# Reading a Nanobody Interface, One Mutation at a Time

The target is a DUF3024 domain-containing protein from the bacterium Thiogranum longum; the chain shown may be one domain of it.

Target sequence: MNVSNLALQRAKRQLESFCVERSCPGDTLTCLLENDSLLLANNEQALVRLQLDGARWRIFWRRDKGQWEPWPHLPVCDDMQQVIEQLDQAPLHVHWSG

The site combines helix, strand and loop. Its helices offer Phe18, Arg22, Gln86, Asp88, Gln89, Leu92 and His93, its strands Leu29, Trp61 and Arg63, and its loops Cys24, Trp71, Pro72, His73 and Pro91. It is a largely greasy surface with charges scattered through it.

The binder is a nanobody, a single antibody domain that usually grips with three loops, CDR1 to CDR3. Residues are numbered sequentially along each chain.

Starting binder sequence: QVQLQESGGGLVQPGGSLRLSCAASGRTSGITSMSWFRQAPGKEREFVATAGWNNGITFYADSVQGRFTVSRDNAKNTVYLQMNSLKPEDTAVYYCAILLKGSPFGHYDYWGQGTQVTVSS

Modelled complex:
């Protein structure tokens, strides 16, 4: 297992723990691995895509037309802990188009 | 435990501006974000804006992007919503909501009673 694969698996475990801690009846969060990306989904609907870019993480969020856009205020995070701090502040469960 | 009080609503002409405030009191440790929602008569409540508490991240609904600005004053446990270029479509009761650290996804812990904003000629 190379270094990036090991880092990806560690980050996946961190995100999975976040999903378990924040899920409740009717609003299940799941983490899905897709190549070098992690997807955060609520009830099969993708909300956030986290792309590993070298040693850092890029955050994308899903907009009302289904498109992915960069996270509005933080272009890149140094580790999964910083990503989770961003997610904890975001209104992930609401439709963003209002 | 936490009380939220919105203020600053009122009647304004199209193109005008208003500034809303929401002050949190009581047991306010652990705030991760404060958000604004709105609800027009006969419509579902919709998201407006969020101020992240730790690093100042802001999020906006597409319908208000570029016109509204959310900000916070952590020392006063207060979030503000500056609303510029107001349109009749912005007419609604505006609600403040708090998300605390550790709360389940989709569950805002506390809500205010709302403040009315009316945009009319």
């Amino acid at each position: 297992m190379n270094v990036s694969n090991l880092a990806l698996q560690r980050a996946k475990r961190q995100l999975e723990s976040f999903c378990v801690e924040r899920s409740c009846p009717g609003d299940t969060l799941t983490c899905l691995l897709e190549n070098d990306s992690l997807l955060l989904a609520n009830n099969e609907q993708a909300l956030v895509r986290l792309q590993l870019d070298g040693a850092r993480w890029r955050i994308f969020w899903r907009r009302d037309k289904g498109q992915w856009e960069p996270w509005p205020h933080l272009p890149v995070c140094d580790d999964m802990q910083q990503v989770i701090e961003q997610l904890d502040q975001a209104p992930l469960h609401v439709h963003w188009s209002g | 435990q936490v009380q939220l009080q919105e203020s600053g609503g009122g009647l304004v002409q199209p193109g005008g501006s208003l500034r809303l405030s929401c002050a949190a009191s009581g047991r306010t440790s652990g705030i991760t974000s404060m958000s604004w929602f709105r609800q027009a008569p006969g419509k579902e409540r919709e998201f407006v804006a969020t101020a992240g508490w730790n690093n100042g991240i802001t999020f906006y609904a597409d319908s208000v992007q570029g016109r509204f600005t959310v900000s916070r004053d952590n020392a006063k446990n207060t979030v503000y919503l500056q609303m510029n270029s107001l349109k009749p479509e912005d007419t609604a009761v505006y609600y403040c909501a708090i998300l605390l650290k550790g709360s389940p996804f989709g569950h805002y812990d506390y809500w205010g009673q709302g403040t009315q904003v009316t945009v009319s000629s």

Structures and outcomes alike are computed, not measured: each verdict on binding is derived from a predicted complex.

In the starting design, CDR2 lies along the target's Gln89, Trp71 and Pro72, while Phe105 in CDR3 reaches the target's Leu29 and Leu92. This design is the first running best.

## 1. Ser33Asn/Asn54Ile

Problem: Ser33, in CDR1, only grazes the target's Gln89. Asn54, in CDR2, hydrogen-bonds to Gln89 through its backbone. What happens when the first side chain grows and the second turns greasy?

Solution: The variant is predicted to boost binding, and it becomes the running best. Asn33 now hydrogen-bonds through its side chain to the backbone of Gln89. Ile54 keeps its backbone bond and adds side-chain contact with the same residue. Asparagine probably reaches where serine is too short, but the two mutations share the credit.

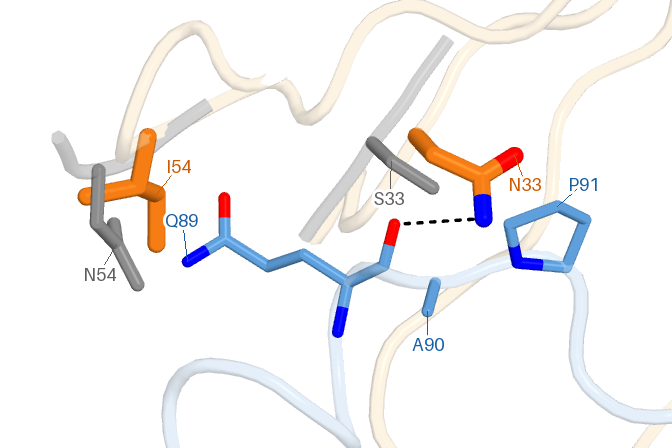
Close-up of Ser33Asn/Asn54Ile with the target's Gln89, Ala90 and Pro91; old side chains are gray, new ones orange and target residues blue. These views use one predicted model apiece and draw its polar contacts as dashes; the description keeps to bonds found in a majority of the models.

## 2. Phe105Leu

Problem: Phe105, in CDR3, nestles against the target's Asp27, Leu29, Asn42 and Leu92, and its backbone bonds to that of Arg22. Can a smaller, non-aromatic side chain do the same job?

Solution: Predicted affinity falls sharply, so the running best stays. The model finds no reliable placement for Leu105, leaving no contacts to compare. Lost bulk may be costly in this background.

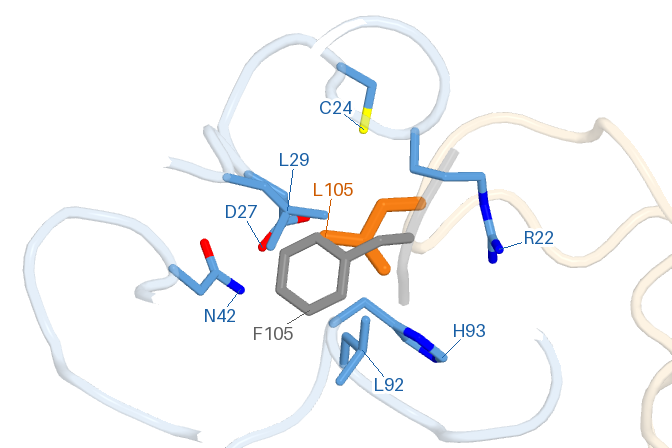
Close-up of Phe105Leu with the target's Arg22, Cys24, Asp27, Leu29, Asn42, Leu92 and His93.

## 3. Gly106Asp/Tyr108Phe

Problem: Two CDR3 residues change at the edge of the interface. Gly106 lightly meets the target's His93, and Tyr108 lightly meets Pro91. How does the site respond to an added acid and a lost hydroxyl?

Solution: The variant is much less likely to bind, by the model, and is not carried forward. Neither new residue is placed with confidence. Aspartate brings charge and bulk where glycine had neither, a possible cause, though the pair cannot be separated.

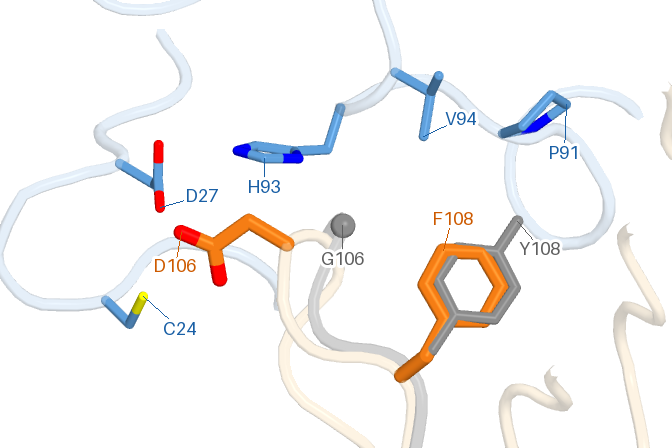
Close-up of Gly106Asp/Tyr108Phe, laid onto the earlier design's pose, with the target's Cys24, Asp27, Pro91, His93 and Val94.

## 4. Ile54Gln/Ile57Phe

Problem: Both positions lie in CDR2. Ile54 touches the target's Gln89 and bonds to it through its backbone; Ile57 rests on Pro72 and His73. What if one becomes polar and the other aromatic?

Solution: This is computed to be strongly unfavorable, and the running best holds. No trustworthy pose emerges. Glutamine gives up a greasy surface and phenylalanine demands more room; either could be to blame.

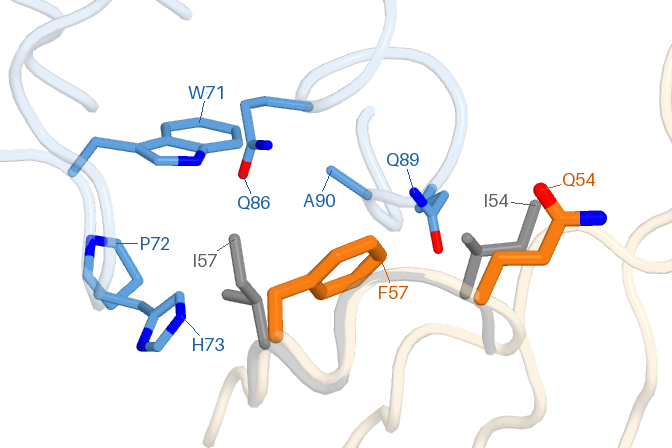
Close-up of Ile54Gln/Ile57Phe, laid onto the earlier design's pose, with the target's Trp71, Pro72, His73, Gln86, Gln89 and Ala90.

## 5. Gly56Ser

Problem: Gly56, in CDR2, has no steady contact with the target. Does a small hydroxyl-bearing side chain find something to do there?

Solution: Predicted affinity is essentially unchanged, and the running best is kept. Ser56 merely brushes the target's His73. Nearby, Ile57 gains contact with Gln89, while Thr32 loses its own and Asn55 drops a hydrogen bond to Gln86. So small a side chain probably matters little here.

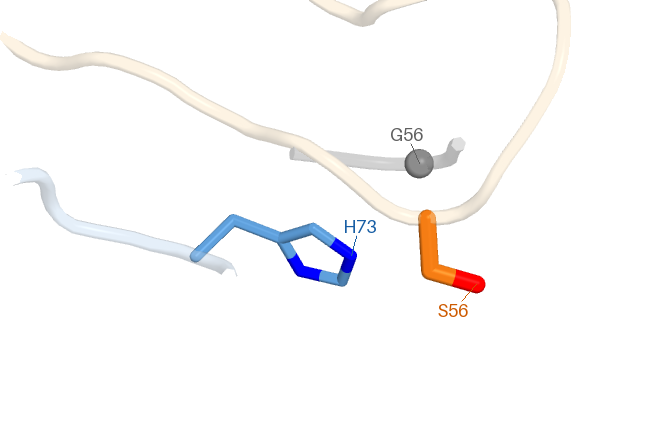
Close-up of Gly56Ser with the target's His73.

## 6. Trp53Arg

Problem: Trp53, in CDR2, is held to the target's Gln89 by a backbone hydrogen bond. What follows when this large aromatic becomes a positive charge?

Solution: The variant is predicted to diminish binding, and it is set aside. Arg53 makes only slight contact with the target's Asp88 and Gln89, and the backbone bond disappears. Asn55 also loses its bonds to Gln86 and Gln89, though Phe59 gains contact with His73. The missing hydrogen bonds plausibly account for the drop.

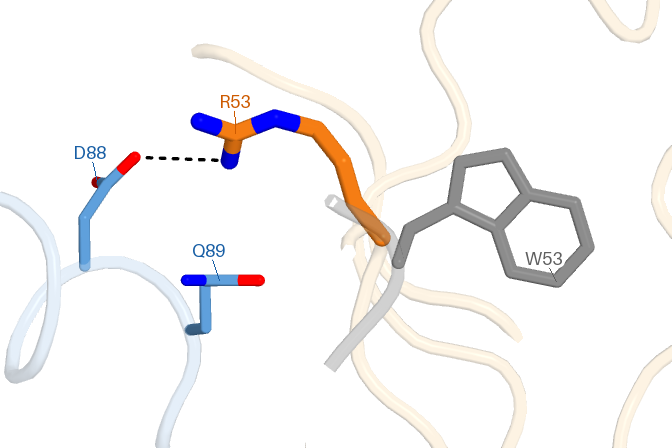
Close-up of Trp53Arg with the target's Asp88 and Gln89.

## 7. Ile57Phe/Pro104Phe

Problem: Ile57, in CDR2, sits on the target's Pro72 and His73; Pro104, in CDR3, sits on Cys24. Is there space for a phenylalanine at each?

Solution: Predicted affinity decreases by a large margin, and the running best is unchanged. Neither phenylalanine is confidently positioned. Both are bulkier than what they replace, so crowding is a fair guess, but it cannot be pinned on one of them.

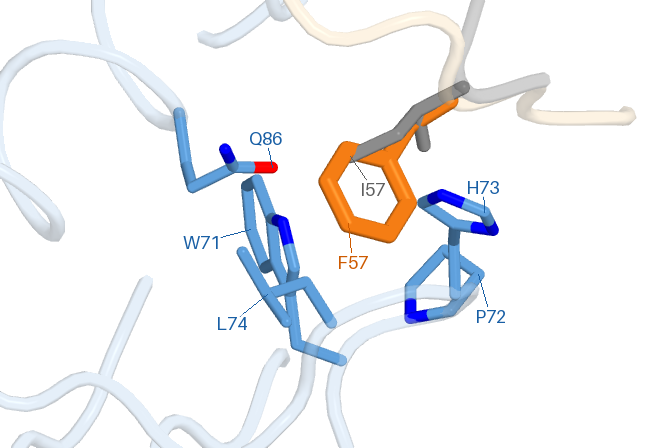
Close-up of Ile57Phe, laid onto the earlier design's pose, with the target's Trp71, Pro72, His73, Leu74 and Gln86.

## 8. Asn33Asp/Phe59Leu/Phe105Arg

Problem: Asn33 bonds to the backbone of the target's Gln89. Phe59, in CDR2, covers Trp61, Trp71, Pro72, Ala90 and Pro91. Phe105 fills the area around Leu29 and Leu92, beside Arg22. What do an acid, a smaller greasy residue and a base do in their places?

Solution: The model considers this variant far less likely to bind, and it is dropped. None of the three has a dependable pose. Arg105 would bring positive charge towards the target's own Arg22, a likely repulsion, yet the other two mutations may contribute.

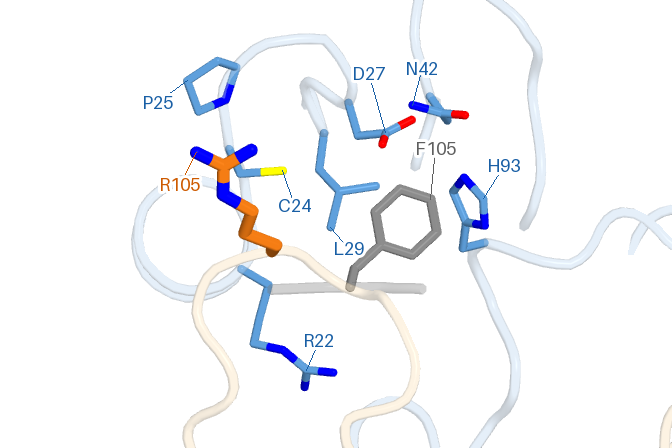
Close-up of Phe105Arg, laid onto the earlier design's pose, with the target's Arg22, Cys24, Pro25, Asp27, Leu29, Asn42 and His93.

## 9. Ile54Val/Leu99Arg/Phe105Leu

Problem: Ile54 contacts the target's Gln89, Leu99 in CDR3 skims Arg22 and Ala90, and Phe105 occupies the Leu29 and Leu92 area. Phe105Leu returns, now with two companions. Does the company matter?

Solution: The combination is computed to be favorable and becomes the running best. Val54 keeps both of isoleucine's interactions with Gln89. Arg99 forms a salt bridge with the target's Asp88 and bonds to its backbone, despite sitting near the like-charged Arg22. Leu105 keeps the backbone bond to Arg22 and touches Leu29 and Leu92. Elsewhere, Lys101 loses its salt bridge with Asp88 and Ser103 its backbone bond to Arg22. Opposite charges at Arg99 and Asp88 probably help, but no single mutation is isolated.

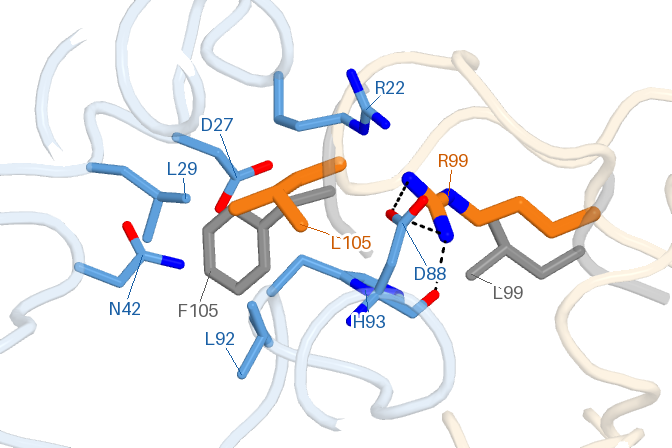
Close-up of Leu99Arg/Phe105Leu with the target's Arg22, Asp27, Leu29, Asn42, Asp88, Leu92 and His93.

## 10. Trp53Arg, in the new background

Problem: Trp53 still bonds to the target's Gln89 through its backbone. The mutation to arginine has been seen before, but its neighbors now include Val54, Arg99 and Leu105. Should the same answer be expected?

Solution: Predicted affinity rises greatly, and this variant is the new running best. Arg53 retains the backbone bond this time, and the whole pose shifts. Thr32 gains contact with the target's Gln89, Asn33 with Pro91 and Phe37 with His93, while Phe47, Thr50 and Phe59 let go of Pro91. These exchanges do not explain so large a gain; what they do show is that a mutation's value depends on its background.

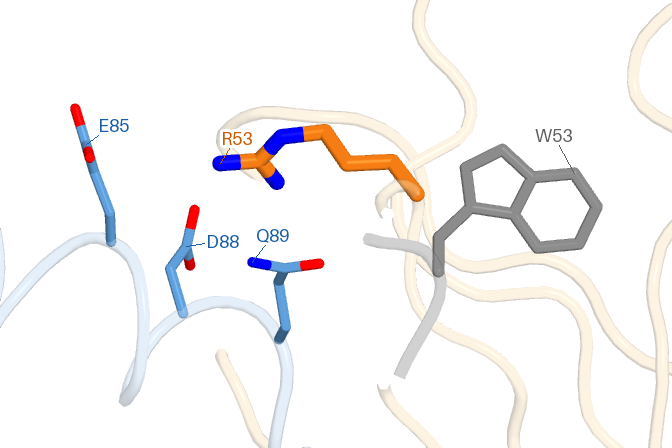
Close-up of Trp53Arg with the target's Glu85, Asp88 and Gln89.

## 11. Arg53Trp/Arg99Leu

Problem: Arg53 bonds to the target's Gln89 through its backbone, and Arg99 pairs with Asp88. What remains if both arginines revert to the starting residues?

Solution: The variant is predicted to diminish binding severely, so the running best stands. Neither residue is placed reliably. Leucine cannot form a salt bridge with Asp88, which may be part of the loss, but the reversions come together.

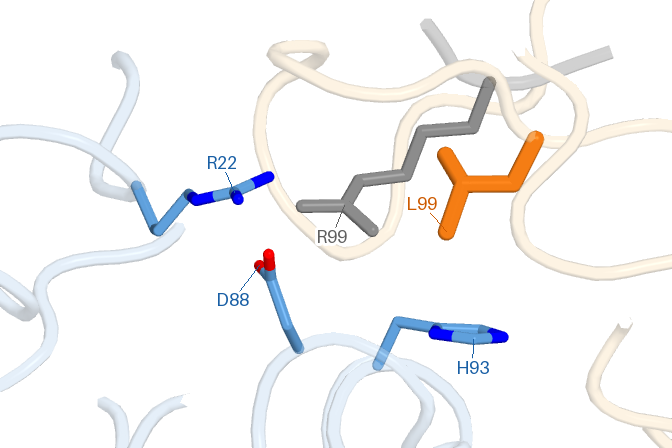
Close-up of Arg99Leu with the target's Arg22, Asp88 and His93.

## 12. Asn33Ser/Arg53Trp

Problem: Asn33 bonds to the backbone of the target's Gln89 and touches Pro91; Arg53 offers its backbone bond to Gln89. How much rests on this pair?

Solution: The change is computed to be highly unfavorable and is not kept. Trp53 preserves the backbone bond, but Ser33 hardly meets Gln89. The pose shifts: Phe47 and Thr50 regain Pro91, while Phe37 and Phe47 lose His93. Serine's shorter side chain probably costs the hydrogen bond, though Arg53Trp may matter as much.

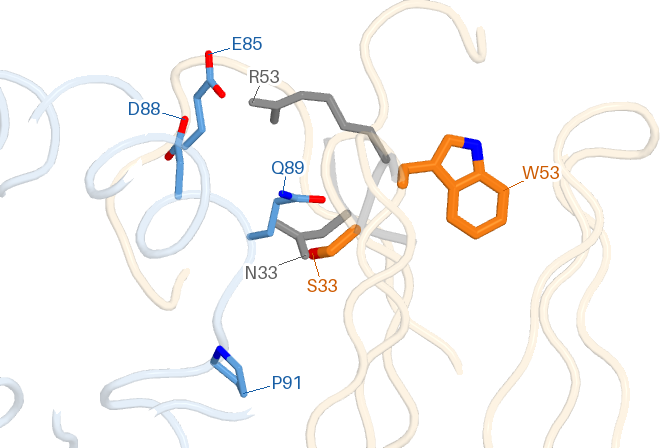
Close-up of Asn33Ser/Arg53Trp with the target's Glu85, Asp88, Gln89 and Pro91.

## 13. Ser103Gln

Problem: Ser103, in CDR3, has only faint contact with the target's Arg22. Could a longer polar side chain make more of the position?

Solution: By the model, the variant is far less likely to bind, and the running best remains. Gln103 meets Arg22 just as faintly. Elsewhere, Thr32 loses Gln89, Asn33 loses Pro91 and Phe37 loses His93, while Phe47 and Phe59 return to Pro91. The local contacts do not explain the size of the fall.

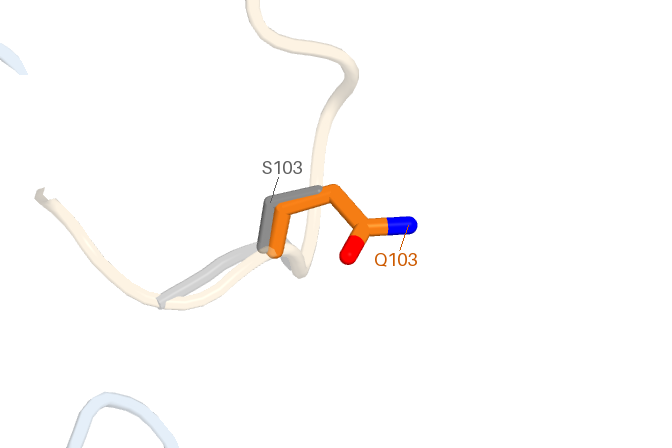
Close-up of Ser103Gln, with no target residue close enough to be drawn.

## 14. Phe59Asn/Arg99Ser/Gly106Ser

Problem: Phe59 spans the target's Trp61, Trp71, Pro72, His73, Ala90 and Val94. Arg99 pairs with Asp88, and Gly106 lies lightly near Asp27, Leu92 and His93. What if all three become small polar residues?

Solution: Predicted affinity drops steeply, and the variant is discarded. No confident placement survives. Asparagine lacks the greasy aromatic face that suits this patch, and serine has no charge to offer Asp88; both losses are plausible causes, neither proven.

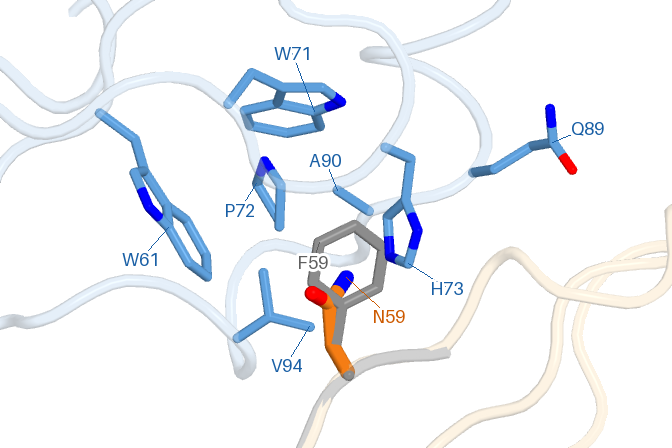
Close-up of Phe59Asn, laid onto the earlier design's pose, with the target's Trp61, Trp71, Pro72, His73, Gln89, Ala90 and Val94.

## 15. Leu105Tyr

Problem: Leu105 touches the target's Phe18, Arg22, Leu29, Asp88 and Leu92, with backbone bonds to Arg22 and Leu92. Would an aromatic ring with a hydroxyl serve better?

Solution: It is predicted to diminish binding by a wide margin, and leucine stays. Tyr105 keeps most of the contacts and adds a side-chain bond to the backbone of Leu87, but loses the backbone bond to Leu92. Thr32 and Tyr108 also lose contacts. Tyrosine's extra size and polarity may fit poorly among these greasy neighbors.

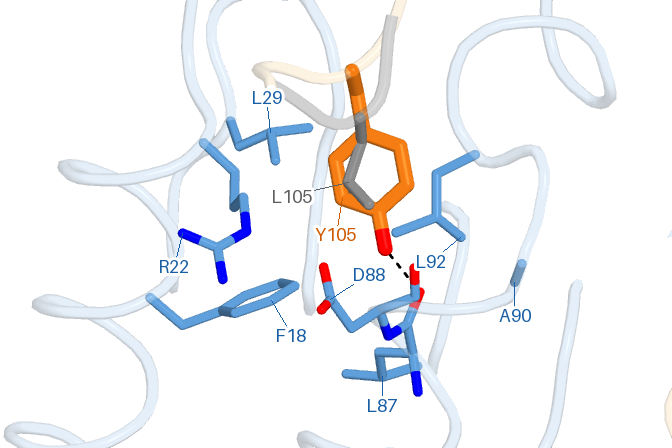
Close-up of Leu105Tyr with the target's Phe18, Arg22, Leu29, Leu87, Asp88, Ala90 and Leu92.

## 16. Thr58Ala

Problem: Thr58, in CDR2, hydrogen-bonds to the target's His73 through its backbone. Is its side chain needed as well?

Solution: Predicted affinity holds about level, and the running best is not replaced. Ala58 makes the same backbone bond, so the threonine side chain is probably dispensable.

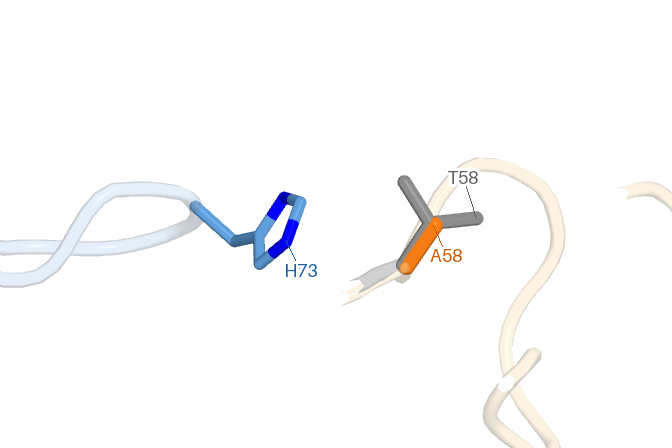
Close-up of Thr58Ala with the target's His73.

## The design that emerges

The overall best is the Trp53Arg variant made in the new background. It differs from the start by Ser33Asn, Trp53Arg, Asn54Val, Leu99Arg and Phe105Leu, and is computed to be far more favorable.

Final binder sequence: QVQLQESGGGLVQPGGSLRLSCAASGRTSGITNMSWFRQAPGKEREFVATAGRVNGITFYADSVQGRFTVSRDNAKNTVYLQMNSLKPEDTAVYYCAIRLKGSPLGHYDYWGQGTQVTVSS

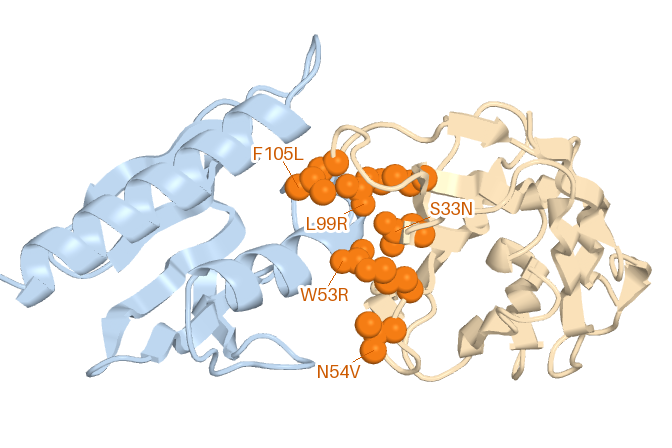
The whole final complex, with the target pale blue, the binder pale orange and the side chains that differ from the start shown as orange spheres.

## What this target wants from a binder

The predictions favor a broad aromatic at binder position 59, over the target's Trp61, Trp71 and Pro72. Leucine and asparagine there both appear in failing variants, though always with other mutations. At 105, they favor a greasy side chain for the Leu29 and Leu92 area: phenylalanine serves early and leucine later, while tyrosine alone does badly and arginine fails in company.

Position 99 suits a positive charge facing the target's Asp88, and position 33 suits asparagine, which bonds to the backbone of Gln89. Support for both comes from combined mutations. Position 54 accepts isoleucine or valine. Position 57 seems to prefer isoleucine, since phenylalanine fails twice, each time with a partner.

Arginine at 53 is favored only in the later background, so promising mutations deserve a retest when their neighbors change. Position 103 is best left as serine. Glycine at 106 looks safest, though its replacements were never tried alone. Positions 56 and 58 tolerate small changes.

What to avoid, on these predictions, is extra bulk at 57, polar replacements in the greasy patches, and positive charge at 105, close to the target's Arg22.